# An antibody Fv against a marR-type helix-turn-helix protein

The target is an HTH marR-type domain-containing protein from Alphaproteobacteria.

Target sequence: MADLLDRVAQTSSRPRYAFMVLSLIAEIARPDGSAGPFILREGRTTLLRDWLCDALAPMGARDPKRLMLAEKVRLDLLSSGRAPAEPAAAQAVIAAEVHERIRKSGKTNLSRAVSELVQAGLVRRHYQGFRVDHQNRGAGRHAVYTLVGGARCLMGRSAAMHQPAPPGRSETRQGELRLN

Starting Fv, with heavy (HC) and light (LC) chains each numbered sequentially: VH: EVQLQESGPSLVKPSQTLSLTCSVTGDSITYNIRSWIRKFPGNKLEYMGYINFDGDTEYHPSLKSRISITRDTSKNQYYLQLNSVTTEDTATYYCARNLPKYWGQGTSVTVSS VL: DIVLTQSPATLSVTPGDSVSLSCRASQSVEANLHWYQQKSHESPRLLIKYADGRHSGIPSRFSGSGSGTDFTLSINSVETEDFGMYFCQQFFDDIYTFGGGTKLEIK

Predicted structure:
């Protein structure tokens, strides 16, 4: 544990955040160390990256920064004509947009932290979706994060979370091609 | 202080295998990913691939059929093998760590008959 | 592969000028974009990491900006030691790629 935290600190400019990312991946990882691209939790399916962003978001409902964002969203929706006239509907739209903006901002921080963990040799990152044999649209790929190296020591926790099985091309197919 | 040093032949004949060694001091190759990068004449850089602590590798797709990156943790060294070389493989080869932020000095390799 | 297109290919300037170098990605790399300097007969040197993070020991006249697909390296008041090659590099996908480079040369 202490050695792992030190290794993260050697690579990351935000070692506490990077370690929290690593710990969250470990909490939901399958026995093979992989997580994503989807998380099934409490009957809801969420993308791994969205789930991580939500779990790492620091702002509670009464945080001044969140309240300032909500007011900005309200003004933006009014100026664009996108705010429903009914107050309850307007609040629902504002809350959804606030959530999405927080998630978008968090993805930048997450992306850097994951890249730092890859550089440290603690995470392998790959994307699954329509990448190859089709018209190369590219945009539909979703991240899978896999714990590797010393990071596997964090997997002593229960893997009780339910996830769709990862597409089968990650470990088995690559290994078979290499051995040939 | 982390230091990386490439070693190997400076001249290789076409169709042969290029073999290079990266010797590492001040650091253990069991941490962080370890990379090979080359610079062609004309100042074009190519990230060839990396090896992780557990031996997992990722290779540039154009090289995948003929590249191999391996390591020997007891010697704190890692290696590049590039099979079936042609004159187009003439380049300066670098070993590197992380991002990379640590680079070796580079070794110039010419493929010529 | 994610293609990085750098422009201009060559930039001729006088010391003291301020310049901007462009790197454009074929698809979003978010902030996973780095800048390197390479002088003749030297190994590349990391300048900017993660689009806008100046690496330790890099002078403050270097700065980076951008996200997604469009990135800029800025050099305020170019000094004679700044001439050389500049490369952008991405590591958003599993395989890292470099841009074709921009040569910064004395006018």
């Amino acid at each position: 544990m202490a050695d792992l935290l030190d290794r993260v600190a050697q690579t990351s400019s935000r070692p506490r955040y990077a370690f929290m990312v690593l710990s969250l991946i470990a909490e939901i990882a399958r026995p093979d160390g992989s997580a994503g691209p989807f998380i099934l939790r409490e009957g809801r399916t969420t993308l791994l990256r969205d789930w991580l962003c939500d779990a790492l978001a620091p702002m509670g409902a009464r945080d001044p920064k969140r309240l300032m964002l909500a007011e900005k969203v309200r003004l933006d929706l009014l100026s664009s004509g996108r705010a429903p006239a009914e107050p309850a509907a307007a609040q629902a739209v504002i809350a959804a947009e606030v959530h999405e903006r927080i998630r978008k901002s968090g993805k930048t921080n997450l992306s850097r932290a994951v890249s730092e963990l890859v550089q440290a040799g603690l995470v392998r990152r790959h994307y699954q979706g329509f990448r190859v044999d089709h018209q190369n649209r590219g945009a539909g790929r979703h991240a899978v994060y896999t714990l590797v190296g010393g990071a596997r020591c964090l997997m002593g926790r229960s893997a009780a979370m339910h996830q769709p099985a990862p597409p089968g091309r990650s470990e088995t197919r690559q290994g078979e091609l290499r051995l040939n | 202080e982390v230091q990386l040093q490439e070693s190997g032949p400076s001249l290789v004949k076409p169709s042969q295998t290029l073999s290079l060694t990266c010797s590492v001091t001040g650091d253990s190759i069991t941490y962080n990913i370890r990379s090979w990068i080359r610079k062609f004449p004309g100042n074009k850089l190519e990230y060839m691939g990396y090896i992780n602590f557990d031996g997992d590798t990722e290779y540039h797709p154009s090289l995948k059929s003929r590249i191999s990156i391996t390591r020997d943790t007891s010697k704190n060294q890692y290696y590049l093998q590039l099979n079936s070389v042609t004159t187009e493989d003439t380049a300066t080869y670098y070993c590197a760590r992380n991002l990379p932020k640590y680079w070796g000095q580079g070794t110039s390799v010419t493929v010529s008959s | 592969d994610i293609v990085l297109t750098q422009s201009p290919a060559t930039l001729s300037v006088t010391p003291g000028d301020s310049v901007s170098l462009s790197c454009r990605a074929s698809q979003s790399v978010e902030a996973n974009l780095h800048w390197y300097q390479q002088k003749s007969h030297e190994s590349p040197r990391l300048l900017i990491k993660y689009a806008d993070g100046r690496h330790s020991g890099i002078p403050s006249r270097f700065s980076g900006s951008g996200s997604g697909t469009d990135f800029t390296l800025s050099i305020n008041s170019v000094e004679t030691e700044d001439f050389g090659m500049y490369f952008c590099q991405q590591f958003f996908d599993d395989i890292y790629t470099f841009g074709g480079g921009t040569k910064l040369e004395i006018k």

Every structure and binding outcome here comes from prediction, and none has been measured.

## The first heavy-chain loop

Q: With aspartate in place of HC Tyr31, where is the variant predicted to land relative to the starting design, our incumbent?

A: Far below it. The tyrosine packs against target Arg7, and without it no reliable pose emerges. Aspartate could in principle pair with arginine, but charge apparently cannot replace the ring's broad surface.

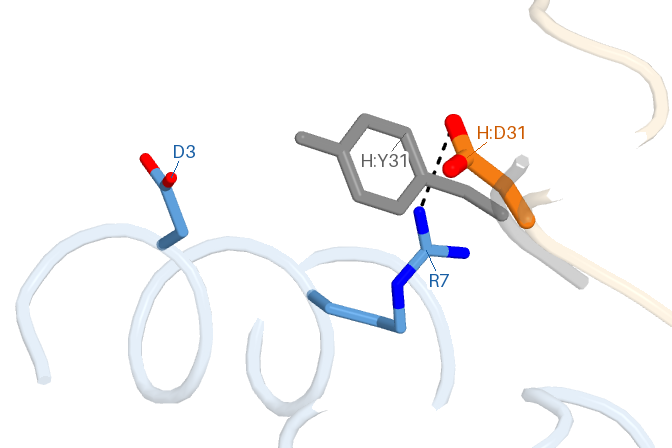
Aspartate in place of HC Tyr31 near target Asp3 and Arg7, with the old side chain gray, the new one orange and target residues blue. Each close-up shows one of several predicted models, with close polar atoms joined by dashes; the text follows the consensus of the predictions, so the two can differ.

Q: How does asparagine in place of HC Ile29 alter predicted recognition of the target?

A: Recognition improves. Isoleucine makes no lasting contact, whereas asparagine packs against target Gln10 and hydrogen-bonds to it, as an amide is well suited to do. The pose also shifts, letting HC Asn32 and HC Asn52 bond to the backbone of target Gln119 and Gly121, respectively. This variant becomes the incumbent.

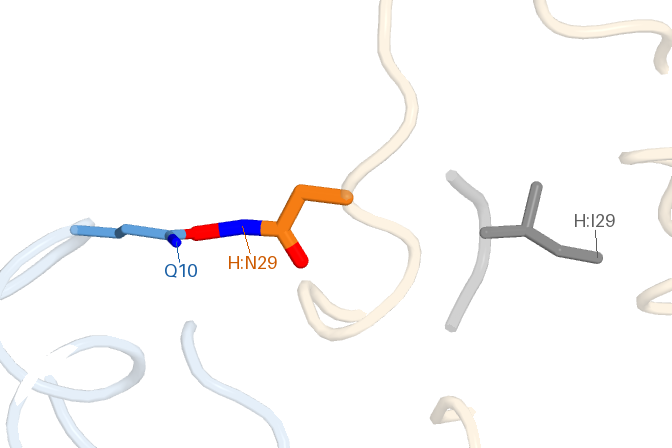
Asparagine in place of HC Ile29 beside target Gln10, with the old binder laid onto the new pose.

Q: Is predicted binding preserved, improved or reduced with leucine in place of HC Asn32?

A: Roughly preserved. The hydrogen bond to the backbone of target Gln119 goes, and leucine only grazes target Thr11, Gln119 and Ala120. That bond seems dispensable, but the edit gains nothing and is not kept.

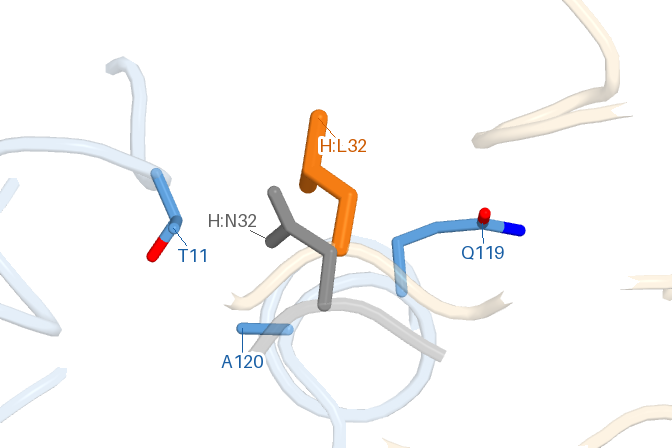
Leucine in place of HC Asn32, with target Thr11, Gln119 and Ala120.

## The second light-chain loop

Q: Where does the model put a variant with aspartate in place of LC Tyr50?

A: Below the incumbent. Tyrosine rests against target Arg112 and Ser115, while aspartate holds no contact, probably being too short to cover that stretch of helix. New packing between HC Tyr31 and target Gln10 does not compensate.

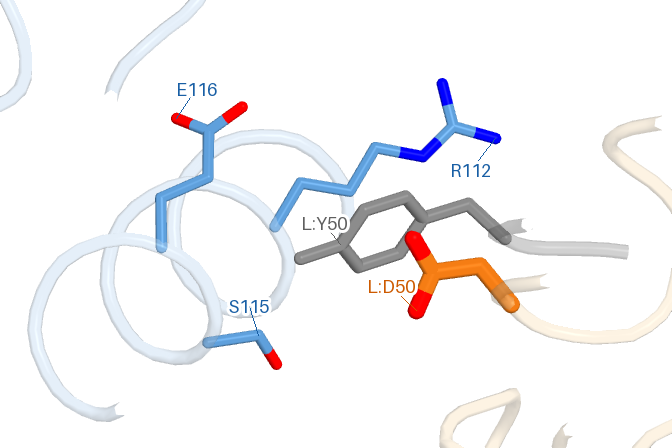
Aspartate in place of LC Tyr50, with target Arg112, Ser115 and Glu116.

Q: What does phenylalanine in place of LC Tyr50 do to predicted recognition?

A: Recognition is essentially unchanged, and the incumbent stays. Phenylalanine packs against target Arg112 and Ser115 just as tyrosine does. Taken with the previous round, this suggests that the ring matters more than its hydroxyl in this pose.

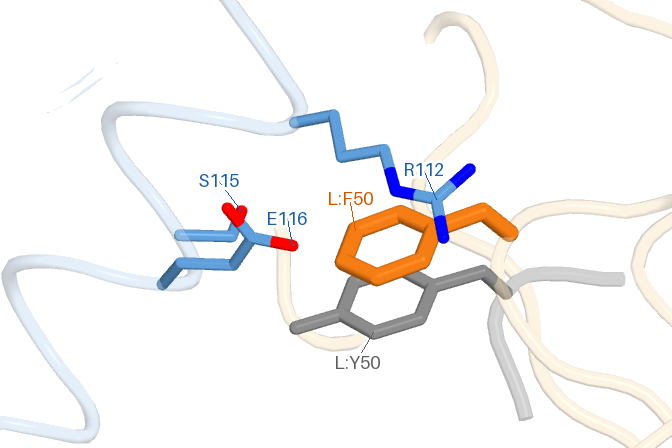
Phenylalanine in place of LC Tyr50, with target Arg112, Ser115 and Glu116.

## Contacts across both chains

Q: How is binding expected to fare with phenylalanine in place of HC Tyr31, valine in place of LC Tyr50 and glutamate in place of LC Asp93?

A: It is greatly reduced, and no convincing pose remains. In the incumbent, HC Tyr31 meets target Arg7, LC Tyr50 covers target Arg112 and Ser115, and LC Asp93 packs against target Tyr127 and pairs with Arg141. Losing the LC Tyr50 ring is a plausible cause, though this round cannot isolate it.

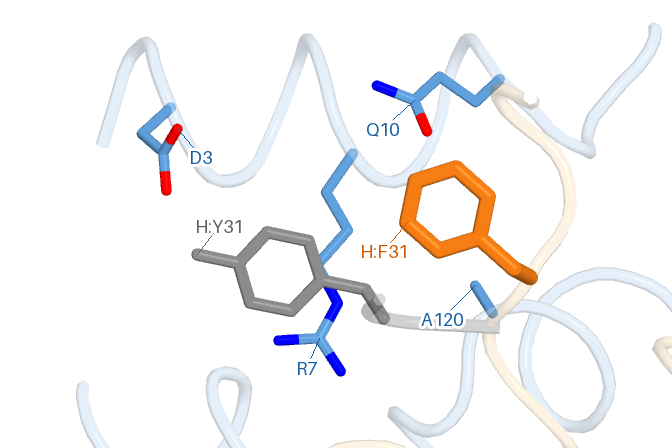
Phenylalanine in place of HC Tyr31 near target Arg7 and Gln10, with the variant laid onto the incumbent's pose.

Q: Where is a variant predicted to land with tyrosine in place of HC Leu99, glutamine in place of LC Glu30 and aspartate in place of LC Tyr50?

A: Far below the incumbent, with no dependable pose. HC Leu99 normally bonds through its backbone to target Gln119. LC Glu30 hydrogen-bonds to target Ser111 and forms a salt bridge with Arg49, which neutral glutamine cannot do. The LC Tyr50 edit costs less by itself, so the others probably add to the damage.

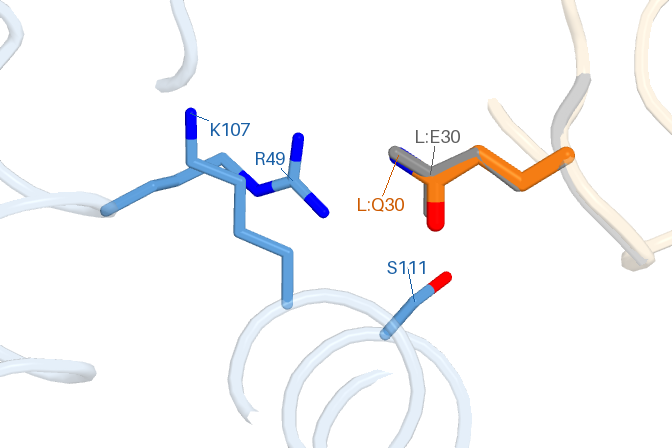
Glutamine in place of LC Glu30 near target Arg49, Lys107 and Ser111, with the variant laid onto the incumbent's pose.

Q: How does modelled recognition respond to tryptophan in place of HC Phe53 and arginine in place of HC Leu99?

A: It worsens sharply, and the binder cannot be placed with confidence. HC Phe53 only brushes target Arg7, and HC Leu99 bonds to target Gln119 through its backbone. Added bulk, or positive charge facing an arginine-rich surface, might be responsible, but the contacts do not settle it.

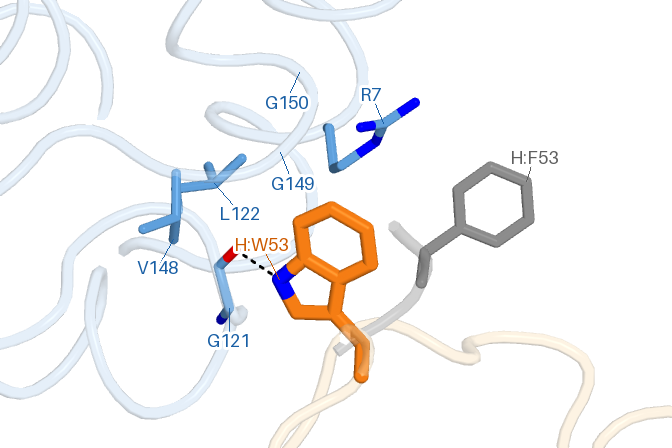
Tryptophan in place of HC Phe53, with target Arg7, Gly121 and Val148 to Gly150.

Q: Does predicted binding hold, rise or fall with tyrosine in place of both HC Asp54 and LC Asn32?

A: It falls steeply, leaving no trustworthy pose. HC Asp54 lies against target Gly149 and bonds to the backbone of Gly150, while LC Asn32 bonds to target Ser111 and Ser115. Either close-fitting site may lack room for a ring.

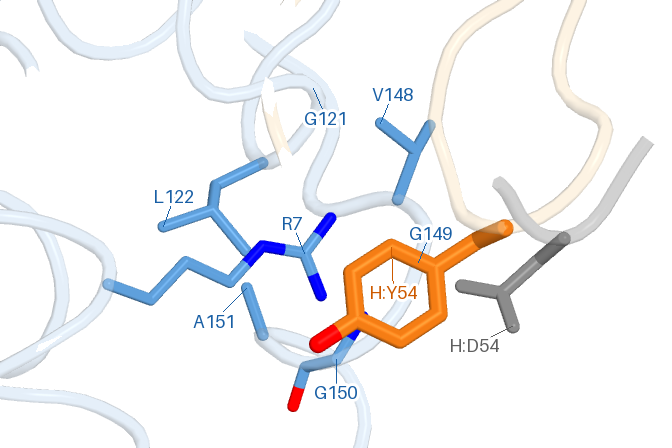
Tyrosine in place of HC Asp54 near target Arg7, Gly149 and Gly150, with the variant laid onto the incumbent's pose.

## Around target Gln119 and the adjoining strand

Q: With serine in place of HC Ile33, where does the prediction put the variant?

A: Far below the incumbent, without a credible pose. Isoleucine packs against target Gln119, and their backbones share a hydrogen bond. Serine has the same backbone atoms, so the branched, nonpolar side chain probably helps hold that arrangement together.

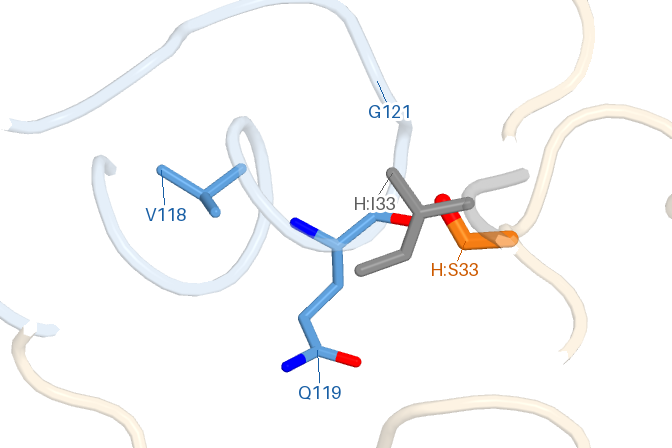
Serine in place of HC Ile33, with target Val118, Gln119 and Gly121.

Q: How do leucine in place of LC Asn32 and glutamate in place of LC Asp94 alter predicted recognition?

A: Recognition improves, and both edits enter the incumbent. Leucine trades hydrogen bonds with target Ser111 and Ser115 for packing against Ser111. The longer glutamate still packs against target His126 and now reaches the backbone of Tyr127. Target Gln119 exchanges its hydrogen-bond partners, HC Asn32 and HC Leu99, for HC Asn98 and LC Tyr50, while LC Phe91 leaves target Val118. Neither edit can be credited alone.

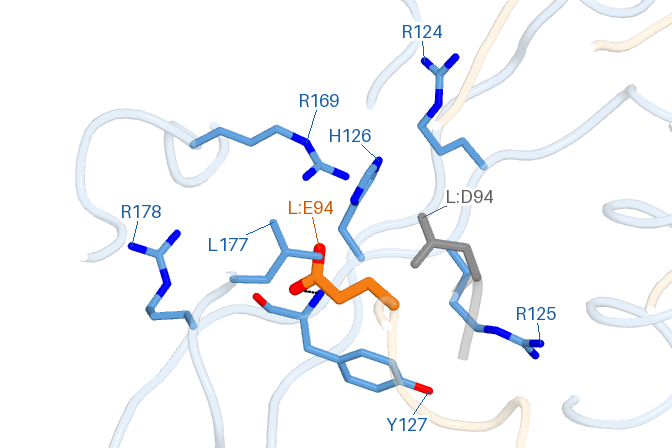
Glutamate in place of LC Asp94, beside target Arg124 to Tyr127.

Q: Is computed binding preserved, improved or reduced with phenylalanine in place of HC Ile33, glutamate in place of HC Asp56 and tyrosine in place of HC Leu99?

A: Greatly reduced. HC Phe33 packs against target Val118 and Gln119 but loses the backbone hydrogen bond. HC Glu56 gives up aspartate's bond to the target Gly149 backbone and its salt bridge with Arg152. HC Tyr99 keeps the packing on target Gln119 and adds packing and a hydrogen bond at Ser115. Elsewhere, HC Asn52 leaves target Gly121. The extra packing apparently cannot repay the lost polar contacts.

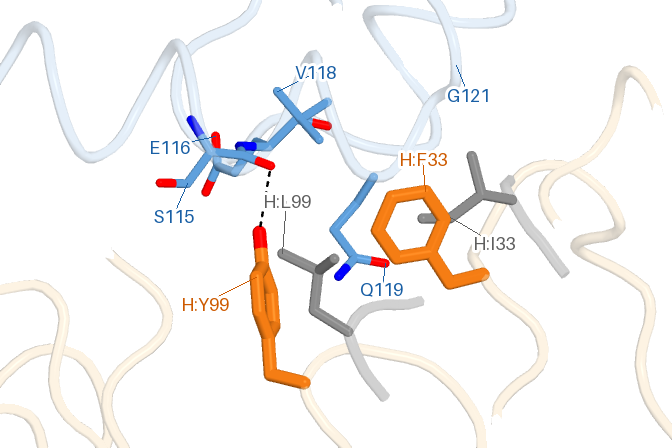
Phenylalanine in place of HC Ile33 and tyrosine in place of HC Leu99, with target Ser115, Val118 and Gln119.

## The second heavy-chain loop and other sites

Q: Where is a variant expected to land with threonine in place of HC Asn52, aspartate in place of HC Lys101 and aspartate in place of LC Gly53?

A: Above the incumbent, which it replaces. LC Asp53 forms a salt bridge with target Arg112, where glycine offered nothing. HC Thr52 keeps the packing on target Gly121 but drops the hydrogen bond, and HC position 101 makes no stable contact before or after. LC Phe91 gains packing on target Val118 and Gln119, while HC Asn32 and HC Asn98 lose hydrogen bonds. The salt bridge is a likely contributor, though untested alone.

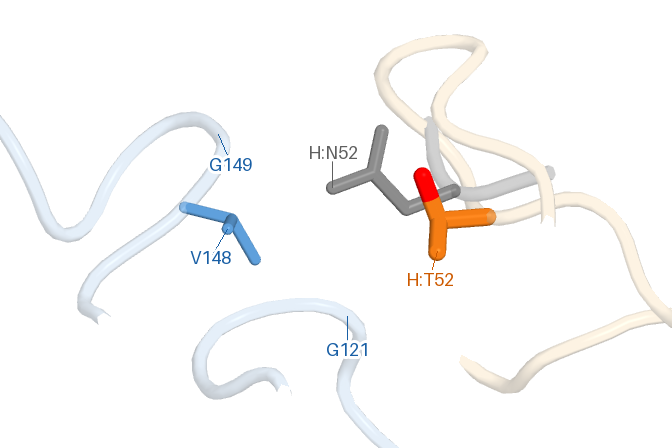
Threonine in place of HC Asn52, with target Gly121, Val148 and Gly149.

Q: What happens to predicted recognition with isoleucine in place of both HC Thr52 and HC Thr57, and tryptophan in place of HC Asn98?

A: It worsens greatly, and no reliable pose is found. HC Thr52 sits against target Gly121, HC Thr57 has no settled contact, and HC Asn98 just skims target Thr11 and Gln119. Tryptophan may crowd that spot, but any of the edits could be responsible.

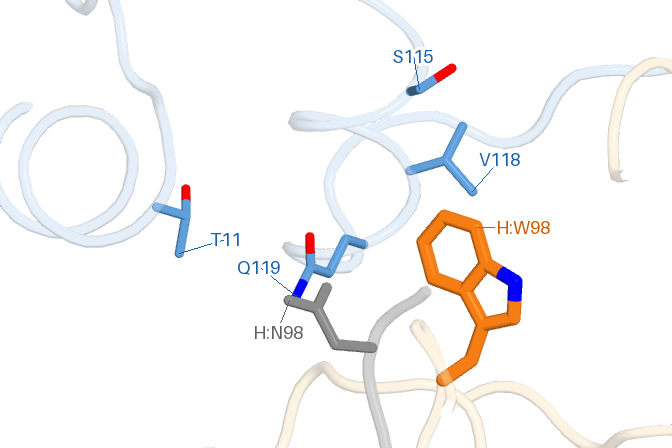
Tryptophan in place of HC Asn98, with target Thr11, Ser115, Val118 and Gln119.

Q: Is predicted binding preserved, improved or reduced with tyrosine in place of HC Phe53, phenylalanine in place of HC Glu58 and glutamate in place of LC Asp93?

A: About preserved, so the incumbent stays. HC Tyr53 packs against target Arg7, which phenylalanine only brushed. HC Phe58 loses glutamate's packing and salt bridge with target Arg124, but LC Glu94 takes up that bridge as it leaves target His126. LC Glu93 keeps the bridge to target Arg141 and adds packing on Tyr127. Gains and losses seem to cancel.

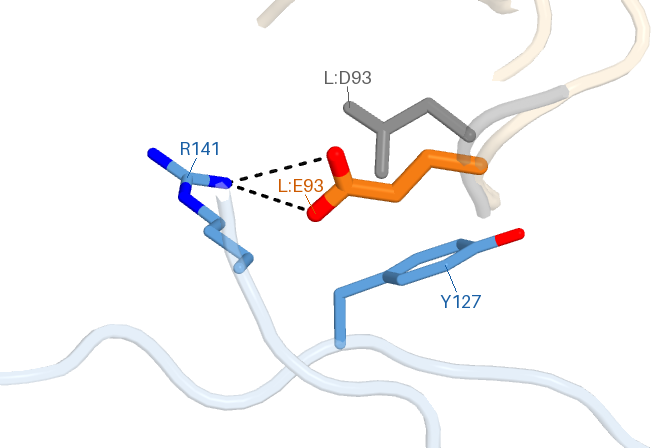
Glutamate in place of LC Asp93, with target Tyr127 and Arg141.

## What this target wants

The best design comes from round 13 and is predicted to bind far better than the start, with a confidently modelled interface. It carries HC Asn29, Thr52 and Asp101, and LC Leu32, Asp53 and Glu94.

Its sequence: VH: EVQLQESGPSLVKPSQTLSLTCSVTGDSNTYNIRSWIRKFPGNKLEYMGYITFDGDTEYHPSLKSRISITRDTSKNQYYLQLNSVTTEDTATYYCARNLPDYWGQGTSVTVSS VL: DIVLTQSPATLSVTPGDSVSLSCRASQSVEALLHWYQQKSHESPRLLIKYADDRHSGIPSRFSGSGSGTDFTLSINSVETEDFGMYFCQQFFDEIYTFGGGTKLEIK

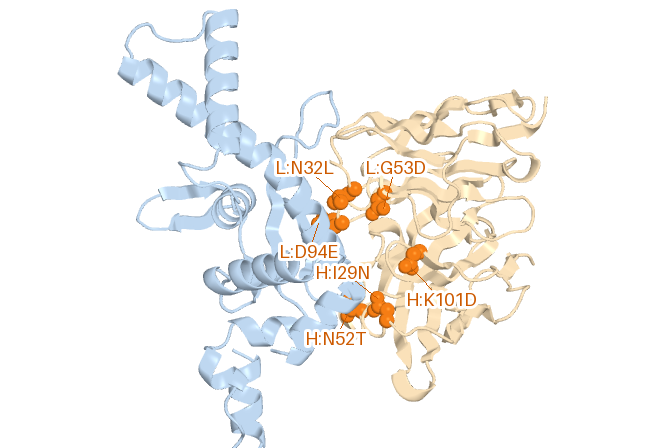
The final complex, with the target pale blue, the binder pale orange and side chains that differ from the start as orange spheres.

The predictions favor a binder centred on target Gln119, with isoleucine at HC 33 supplying packing and a backbone hydrogen bond, supported by HC Leu99 and LC Phe91. They favor an amide at HC 29 for target Gln10 and Thr11, tyrosine at HC 31 against target Arg7, and an aromatic ring at LC 50 against target Arg112.

Around this core, the best model pairs acids with target arginines: HC Asp54 with Arg7, HC Glu58 with Arg124, LC Glu30 with Arg49, LC Asp53 with Arg112 and LC Asp93 with Arg141. LC Leu32 on the target helix and LC Glu94 at the target Tyr127 backbone are favored as a pair.

The predictions argue against trading the rings at HC 31 or LC 50 for aspartate, even beside an arginine, and against shrinking HC Ile33 to serine. Larger side chains at HC 33, 54, 98 and 99 also call for caution, though they fare badly only in combinations, where their individual effects remain unknown.